The binder covers a mostly helical surface of OsmC, an osmotically inducible protein from Flavobacteriales. Methionine, isoleucine, threonine and proline side chains form an oily patch there, with lysines and an arginine alongside.

The target sequence, which may be one domain of the protein: MSENRNVTVELGPSGFKSSISVGSHVLISDEPESVGGTDLGPSPYELLASGLGACTVMTVRMYATIKKWDLKEVKVNVSHRKEDSEDGKTKIDIFSREIQFFGDFDEKQHERMLNIAKKCPVHKTLSASAKIETTHIH

The starting binder, a 72-residue miniprotein: GIESFANMSPEEKAEKIEELKKKLKEIIKKLGDSDFPANFIQSLLDDLDSGNAEDLEDLIDIVEALIDYFLQ

Structure prediction before any mutation:
């Protein structure tokens, strides 16, 4: 039985290097040296891109399994950038995905897998407004 | 299939969509509160609710395949 586990992030007295814990899993986040980090882990936006990428490949894999298509591998490259909005008042975040399906597929199968990749739930969350609630614990 | 749905009346399409939504809810109940599989199926359910999905016929196709896979 899976449950929504807390993600705990701790940063010590200095720098950007942070420890990320989820259950028994530990990851490191940081920033590049060019901006004052120690480059020992992905940045916050790279972690967002990683979540989108993971959801993308899991969604395509589930679809291929359900359709009994012989998907050997799926690979996605995810990048992030900021651009000005059309009215120029704000910045918008652009996540770009480059997806490759490995296997013997015709054009219709490629199109369907691409369309299914766009339905991954993290894609929906990132393309819409999310509510963020903040509390302070003394 | 897909051409069958396209040729339905608006009333028949609405009835078909409600049937598919009911079966997706049944699958979600069987899976429990898992993160990925339940979230994916919930996303498809939300798309059916909107009624304006860009590729509605493709959506119907994957939903029917999911139903066959999980509910046999």

Every structure and binding outcome here is a computer prediction, and none has been measured by experiment.

The binder uses its third and fourth helices. From the third, F36, P37, N39 and F40 cover target M58, T59, M62 and P121, while S43 and D47 engage target K119. From the fourth, I62, L66, Y69 and F70 meet target M62, Y63, I66 and I116, and D61 pairs with target K67 and R112. Each round mutates the parent sequence, meaning the best design so far.

## Round 1: D33E

Compared with the parent sequence, D33E produces equivalent predicted binding. Binder D33 lies in a loop and forms a backbone hydrogen bond with target S2, which the glutamate only grazes. Losing that bond has no evident cost, so it probably contributes little. The parent stays.

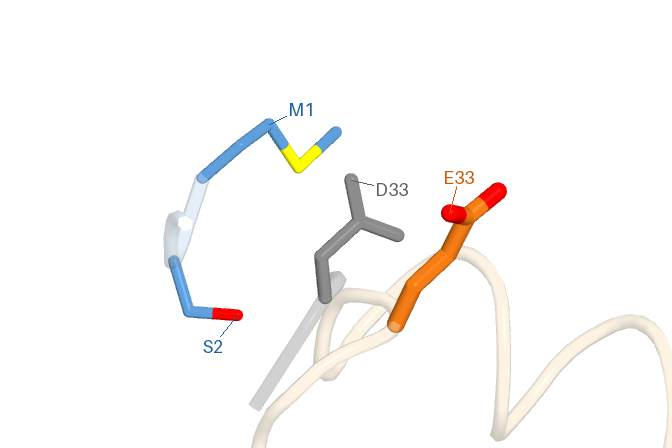
D33E near target M1 and S2, with the old side chain in gray, the new one in orange and target residues in blue. Each close-up shows one of several predicted models, with close polar atoms joined by dashes; some don't hold up in repeat predictions, and the text doesn't count them.

## Round 2: F36H and L44Y

Given F36H and L44Y, the model expects diminished binding. In the parent's third helix, F36 rests on target M58, T59 and M62, and L44 brushes target K119. The variant cannot be placed reliably on the target, so there are no new contacts to read. Either a more polar ring at 36 or a bulkier residue at 44 could be responsible. Neither is kept.

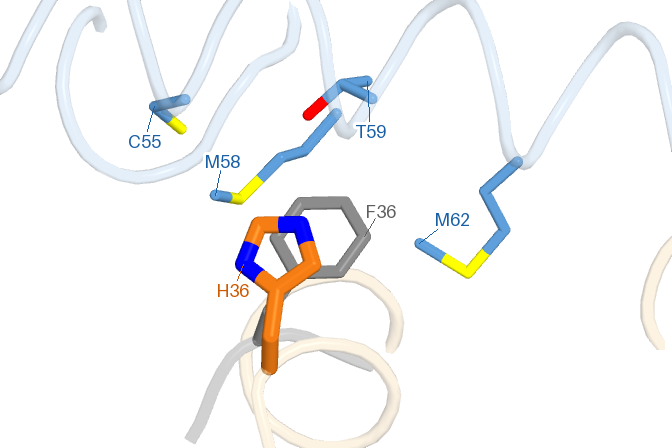
F36H with target C55, M58, T59 and M62.

## Round 3: D58M

The D58M variant is predicted to bind about as well as the parent sequence. Binder D58, on the fourth helix, hardly reaches target R112 and N115, whereas methionine lies against both. Elsewhere, binder S34 gains contact with target N4, and binder F70 leaves target M62. These exchanges bring no net benefit, and the parent stands.

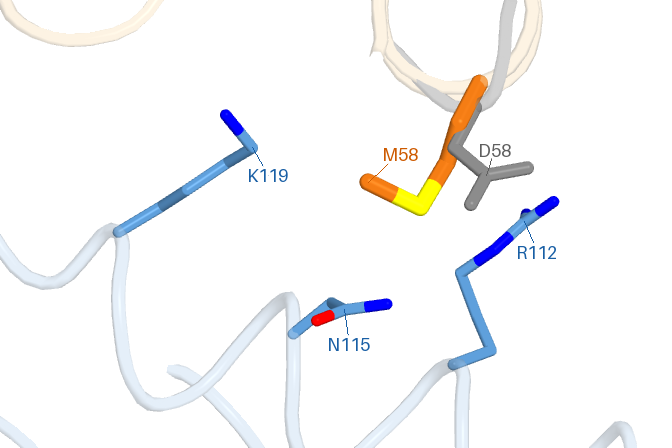
D58M beside target R112, N115 and K119.

## Round 4: L59M

Should L59M be adopted, the model expects the target to be held equally tightly. Binder L59, on the fourth helix, has no persistent target contact, and methionine reaches target K119. Touching a flexible lysine may bury too little surface to matter. The mutation is set aside.

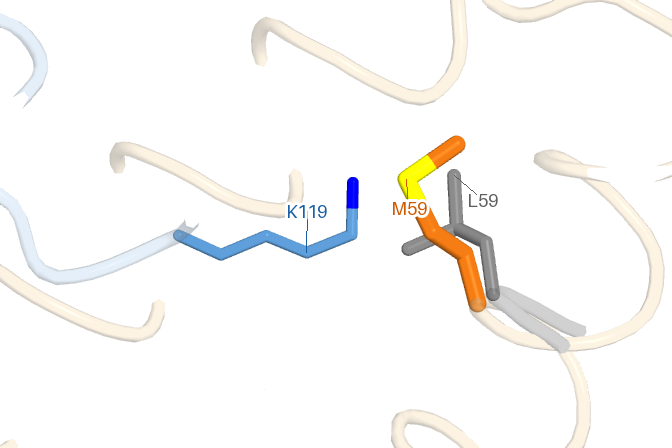
L59M beside target K119.

## Round 5: S34T and N39F

Together, S34T and N39F produce predicted binding equivalent to the parent's. Binder loop residue 34 loses its faint contact with target S2. At binder position 39, asparagine sits against target P121, but phenylalanine only skims P121 and N4, apparently finding no snug place for its ring. Binder D61 also loses its salt bridge to target K67, and binder F70 its contact with target M62. The parent is retained.

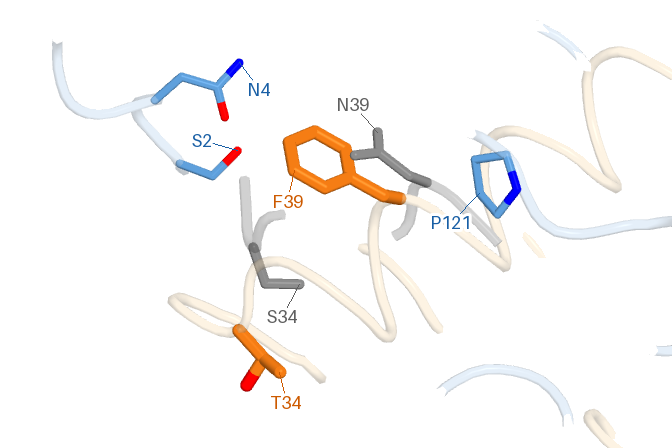
S34T and N39F with target S2, N4 and P121.

## Round 6: N39Q and L66M

Given N39Q and L66M, the model expects greatly improved binding. Binder Q39 rests on target P121, as the asparagine did. On the fourth helix, binder L66 contacted target I66, and the methionine spans both I66 and Y63. A flexible, unbranched sulfur-containing chain is well suited to lying against an aromatic ring.

Nearby, binder D58 gains a hydrogen bond to target N115. Binder D61 settles against target R112 and gives up K67, while binder F70 moves from target M62 to I66. These shifts suggest a better-seated fourth helix, though the two mutations cannot be credited separately. Both enter the new parent sequence.

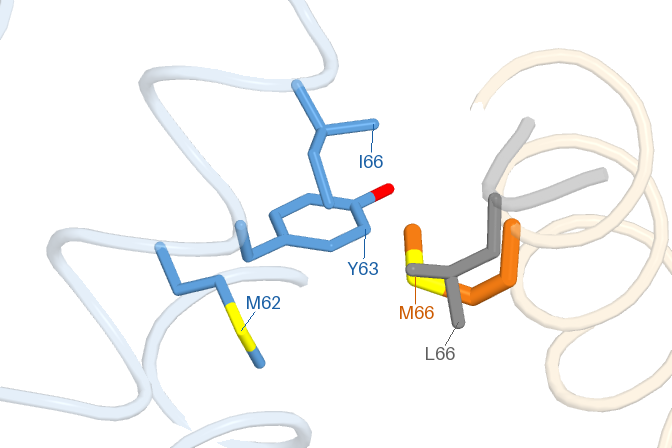
L66M with target M62, Y63 and I66.

## Round 7: D35N and F36Y

The variant carrying D35N and F36Y is predicted to bind worse than its parent. Binder loop residue 35 makes no steady contact in either form. Binder Y36 keeps target M58 and T59, trades M62 for C55 and P121, and hydrogen-bonds to T59 and the C55 backbone. These extra contacts do not explain the decline. Burying a hydroxyl may cost more than its bonds repay, or the charge lost at 35 may matter. Both mutations are dropped.

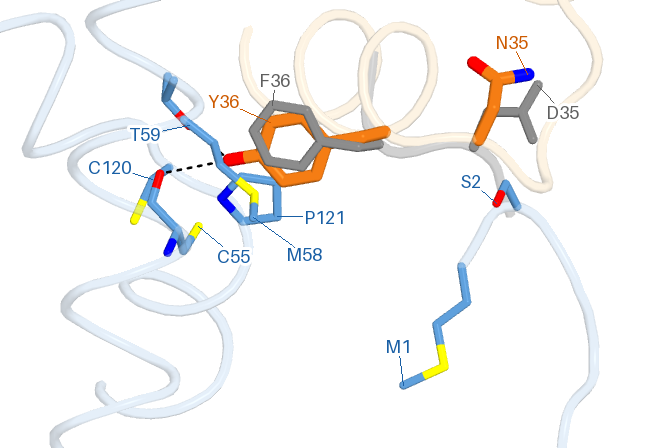
F36Y and D35N with target residues including S2, C55, M58, T59 and P121.

## Round 8: Y69E and F70Y

With Y69E and F70Y, the target is expected to be held equally tightly. Near the end of the binder's fourth helix, E69 still lies against target I66, while Y70 only grazes target M62 and I66, where phenylalanine sat firmly on I66. Binder D35 gains a hydrogen bond to target S2, but binder D61 loses its packing on target R112, and binder M66 loses target Y63. An aromatic ring at 69 seems dispensable, at least in this pairing. The parent stays.

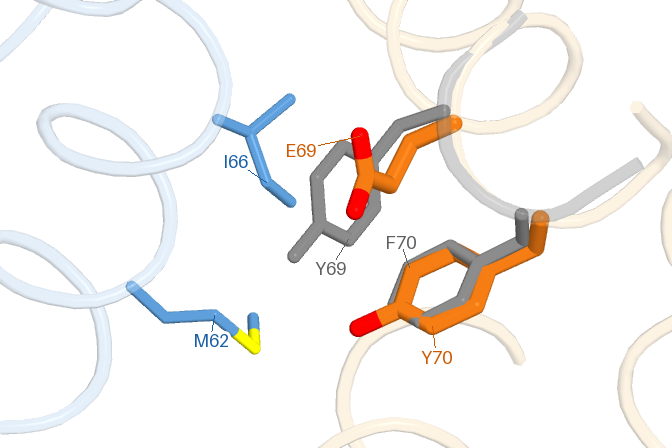
Y69E and F70Y beside target M62 and I66.

## Round 9: F36M and D58E

Compared with the parent sequence, F36M and D58E produce equivalent predicted binding. Binder M36 covers target M58, T59 and M62 just as phenylalanine did. Binder E58 keeps the aspartate's salt bridge to target R112 and hydrogen bond to N115, and adds packing on both, while binder D61 loses its packing on R112. Each replacement preserves the local chemistry, which probably explains the tie. Neither is carried forward.

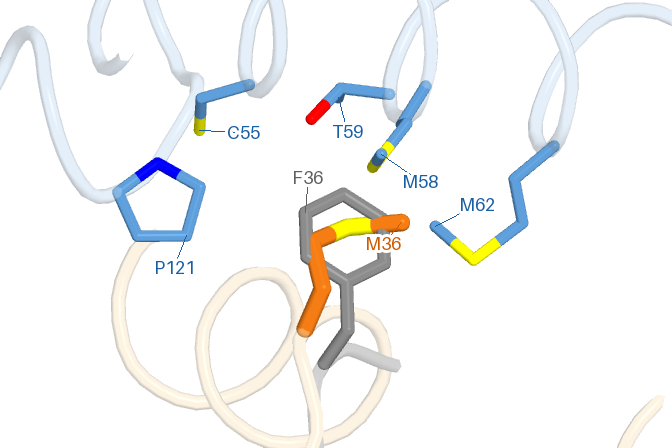
F36M with target C55, M58, T59, M62 and P121.

## Round 10: F36A and D58N

Given F36A and D58N, the model expects sharply diminished binding. Binder A36 is too short to hold any of phenylalanine's contacts with target M58, T59 and M62. Binder N58, now uncharged, loses the salt bridge to target R112 and the hydrogen bond to N115. Each helix thus gives up a grip, and the loss cannot be apportioned between them. The parent is retained.

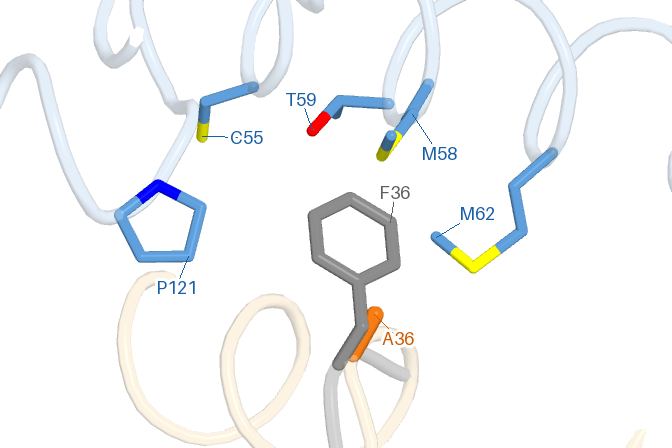
F36A with target C55, M58, T59, M62 and P121.

## Round 11: F36H

The F36H variant is predicted to bind about as well as the parent sequence. The binder's histidine keeps target M58, trades M62 for C55 and P121, and hydrogen-bonds to T59 where phenylalanine packed against it. A somewhat polar ring evidently can fill this site. That casts suspicion on L44Y in round 2, although the parent was different then. The binder keeps F36.

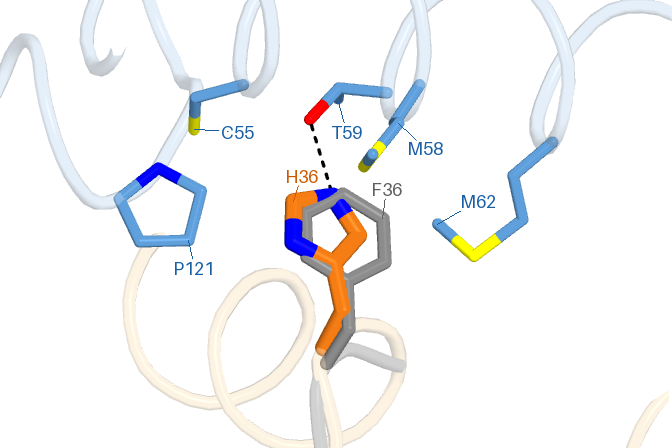
F36H with target C55, M58, T59, M62 and P121.

## Round 12: F40R

Should F40R be adopted, the target is predicted to be held far more weakly. Binder F40, on the third helix, bridges target T59, M62, I116 and K119. Arginine keeps T59 and M62, hydrogen-bonds to T59 and reaches P121, but loses I116 and K119. Binder F36 also loses target T59, while binder M66 picks up target M62. The likely problem is a positive charge in an oily site near a target lysine, with no acid to pair with. F40 stays.

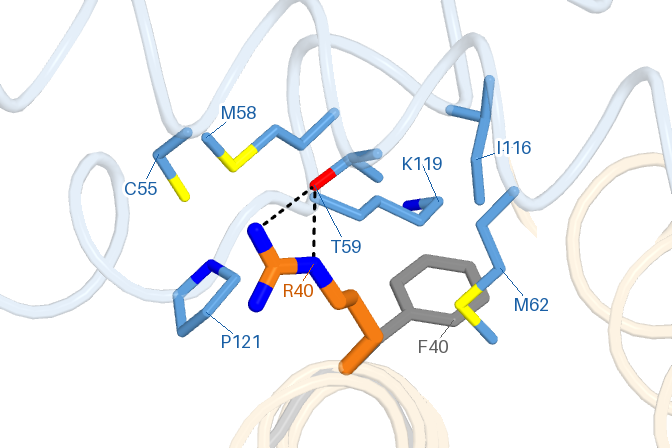
F40R among target residues including T59, M62, I116, K119 and P121.

## Round 13: M66A

Relative to the parent sequence, M66A produces looser predicted binding. The binder's alanine still touches target I66 but no longer reaches Y63. Along the helix, binder D58 loses its hydrogen bond to target N115, and binder D61 and I62 stop packing on target R112 and engage K67. Binder Y69 gains target T65. The Y63 contact also vanished in round 8 without penalty, so the lost bulk and the resulting shift are the likelier cause. The mutation is discarded.

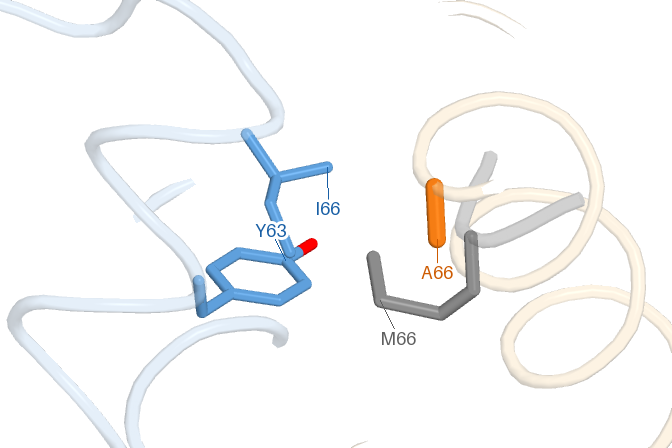
M66A beside target Y63 and I66.

## Round 14: M66K

Given M66K, the model expects much diminished binding. Binder M66 nestles against target Y63 and I66, but with lysine there, no dependable bound structure emerges. Lysine is similar in length to methionine, so its charge is the probable culprit, brought onto a nonpolar surface near target K67. The parent keeps methionine.

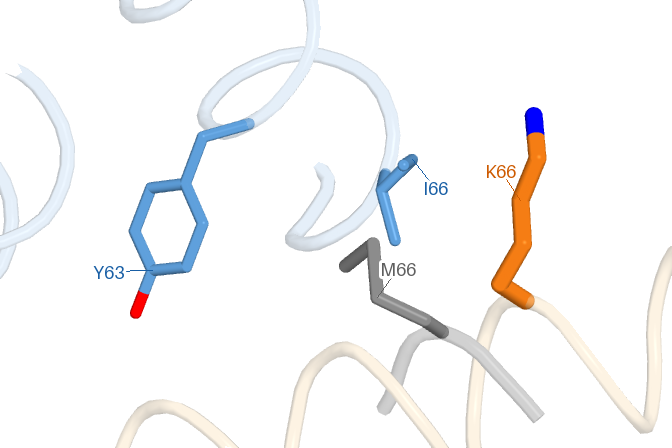
M66K beside target Y63 and I66.

## Round 15: A65D

The A65D variant is predicted to bind better than the parent sequence. Binder A65, on the fourth helix, only brushes target I66 and K67. Aspartate lies against K67, forms salt bridges with K67 and R112, and hydrogen-bonds to target Y63. Binder I62 meanwhile trades target Y63 for K119. The gain plausibly comes from placing a carboxylate where two positive groups and a hydroxyl can all reach it. A65D joins the parent sequence.

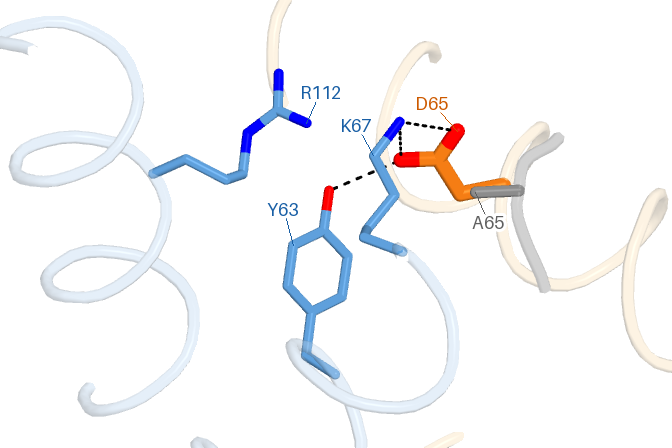
A65D with target Y63, K67 and R112.

## Round 16: L44M and F70Y

With L44M and F70Y, the target is expected to be held more weakly. Binder M44 loses leucine's light touch on target K119. Binder Y70 again gives up firm packing on target I66 and only skims M62 and I66, while binder F36 gains target C55. F70Y was part of a neutral pair in round 8, so the cause could be L44M, the combination or the changed parent. Neither mutation is kept.

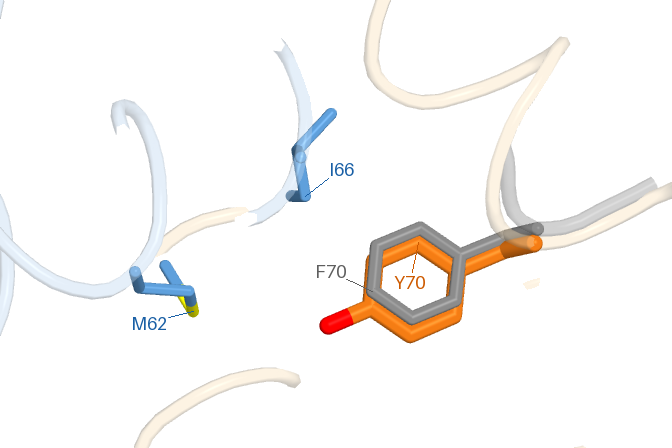
F70Y beside target M62 and I66.

## Round 17: I62M

Compared with the parent sequence, I62M produces equivalent predicted binding. Binder I62, on the fourth helix, rests on target R112, I116 and K119. Methionine keeps all three and adds N115. Either hydrophobic side chain seems to cover this spot adequately, and the parent stands.

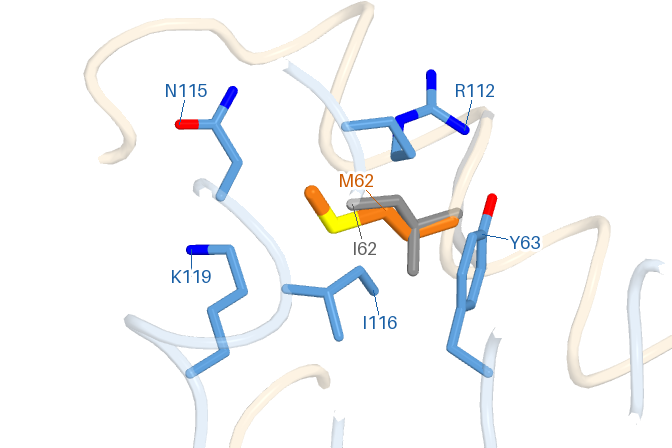
Binder I62M with target Y63, R112, N115, I116 and K119.

## The final design

The best design carries N39Q, A65D and L66M. It is predicted to bind far better than the starting binder, with a confidently modelled interface.

Its sequence: GIESFANMSPEEKAEKIEELKKKLKEIIKKLGDSDFPAQFIQSLLDDLDSGNAEDLEDLIDIVEDMIDYFLQ

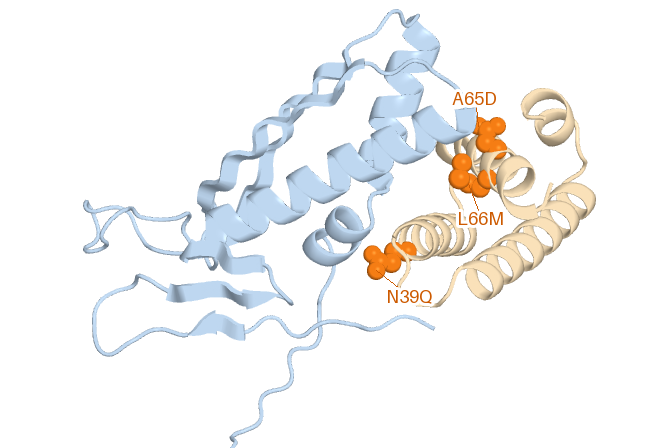
The final complex, with the target in pale blue, the binder in pale orange and the side chains that differ from the start as orange spheres.

The predictions favor a binder that covers the target's oily patch with sizeable, uncharged side chains. Phenylalanine at binder position 40 spans target T59, M62 and I116. Methionine at 66 fits target Y63 and I66, with glutamine at 39 on target P121 as its companion in the largest predicted gain. Binder position 36, over target M58 and T59, accepts phenylalanine or histidine, and methionine when tested alongside D58E. Position 62 takes isoleucine or methionine against target I116.

Around that patch, the predictions favor acids facing the target's positive charges. Aspartate at binder position 65 has the clearest support, engaging target Y63, K67 and R112. Binder D58 and D61 also pair with target R112, and binder D47 with target K119 and K124.

The changes to avoid are arginine at binder position 40 and lysine or alanine at 66. Shrinking 36 while neutralizing 58 is also strongly disfavored. Tyrosine at 36 and replacements for L44 deserve caution, though they were tested only in pairs. Extra contacts alone, as with methionine at 58, 59 or 62, bring no predicted gain.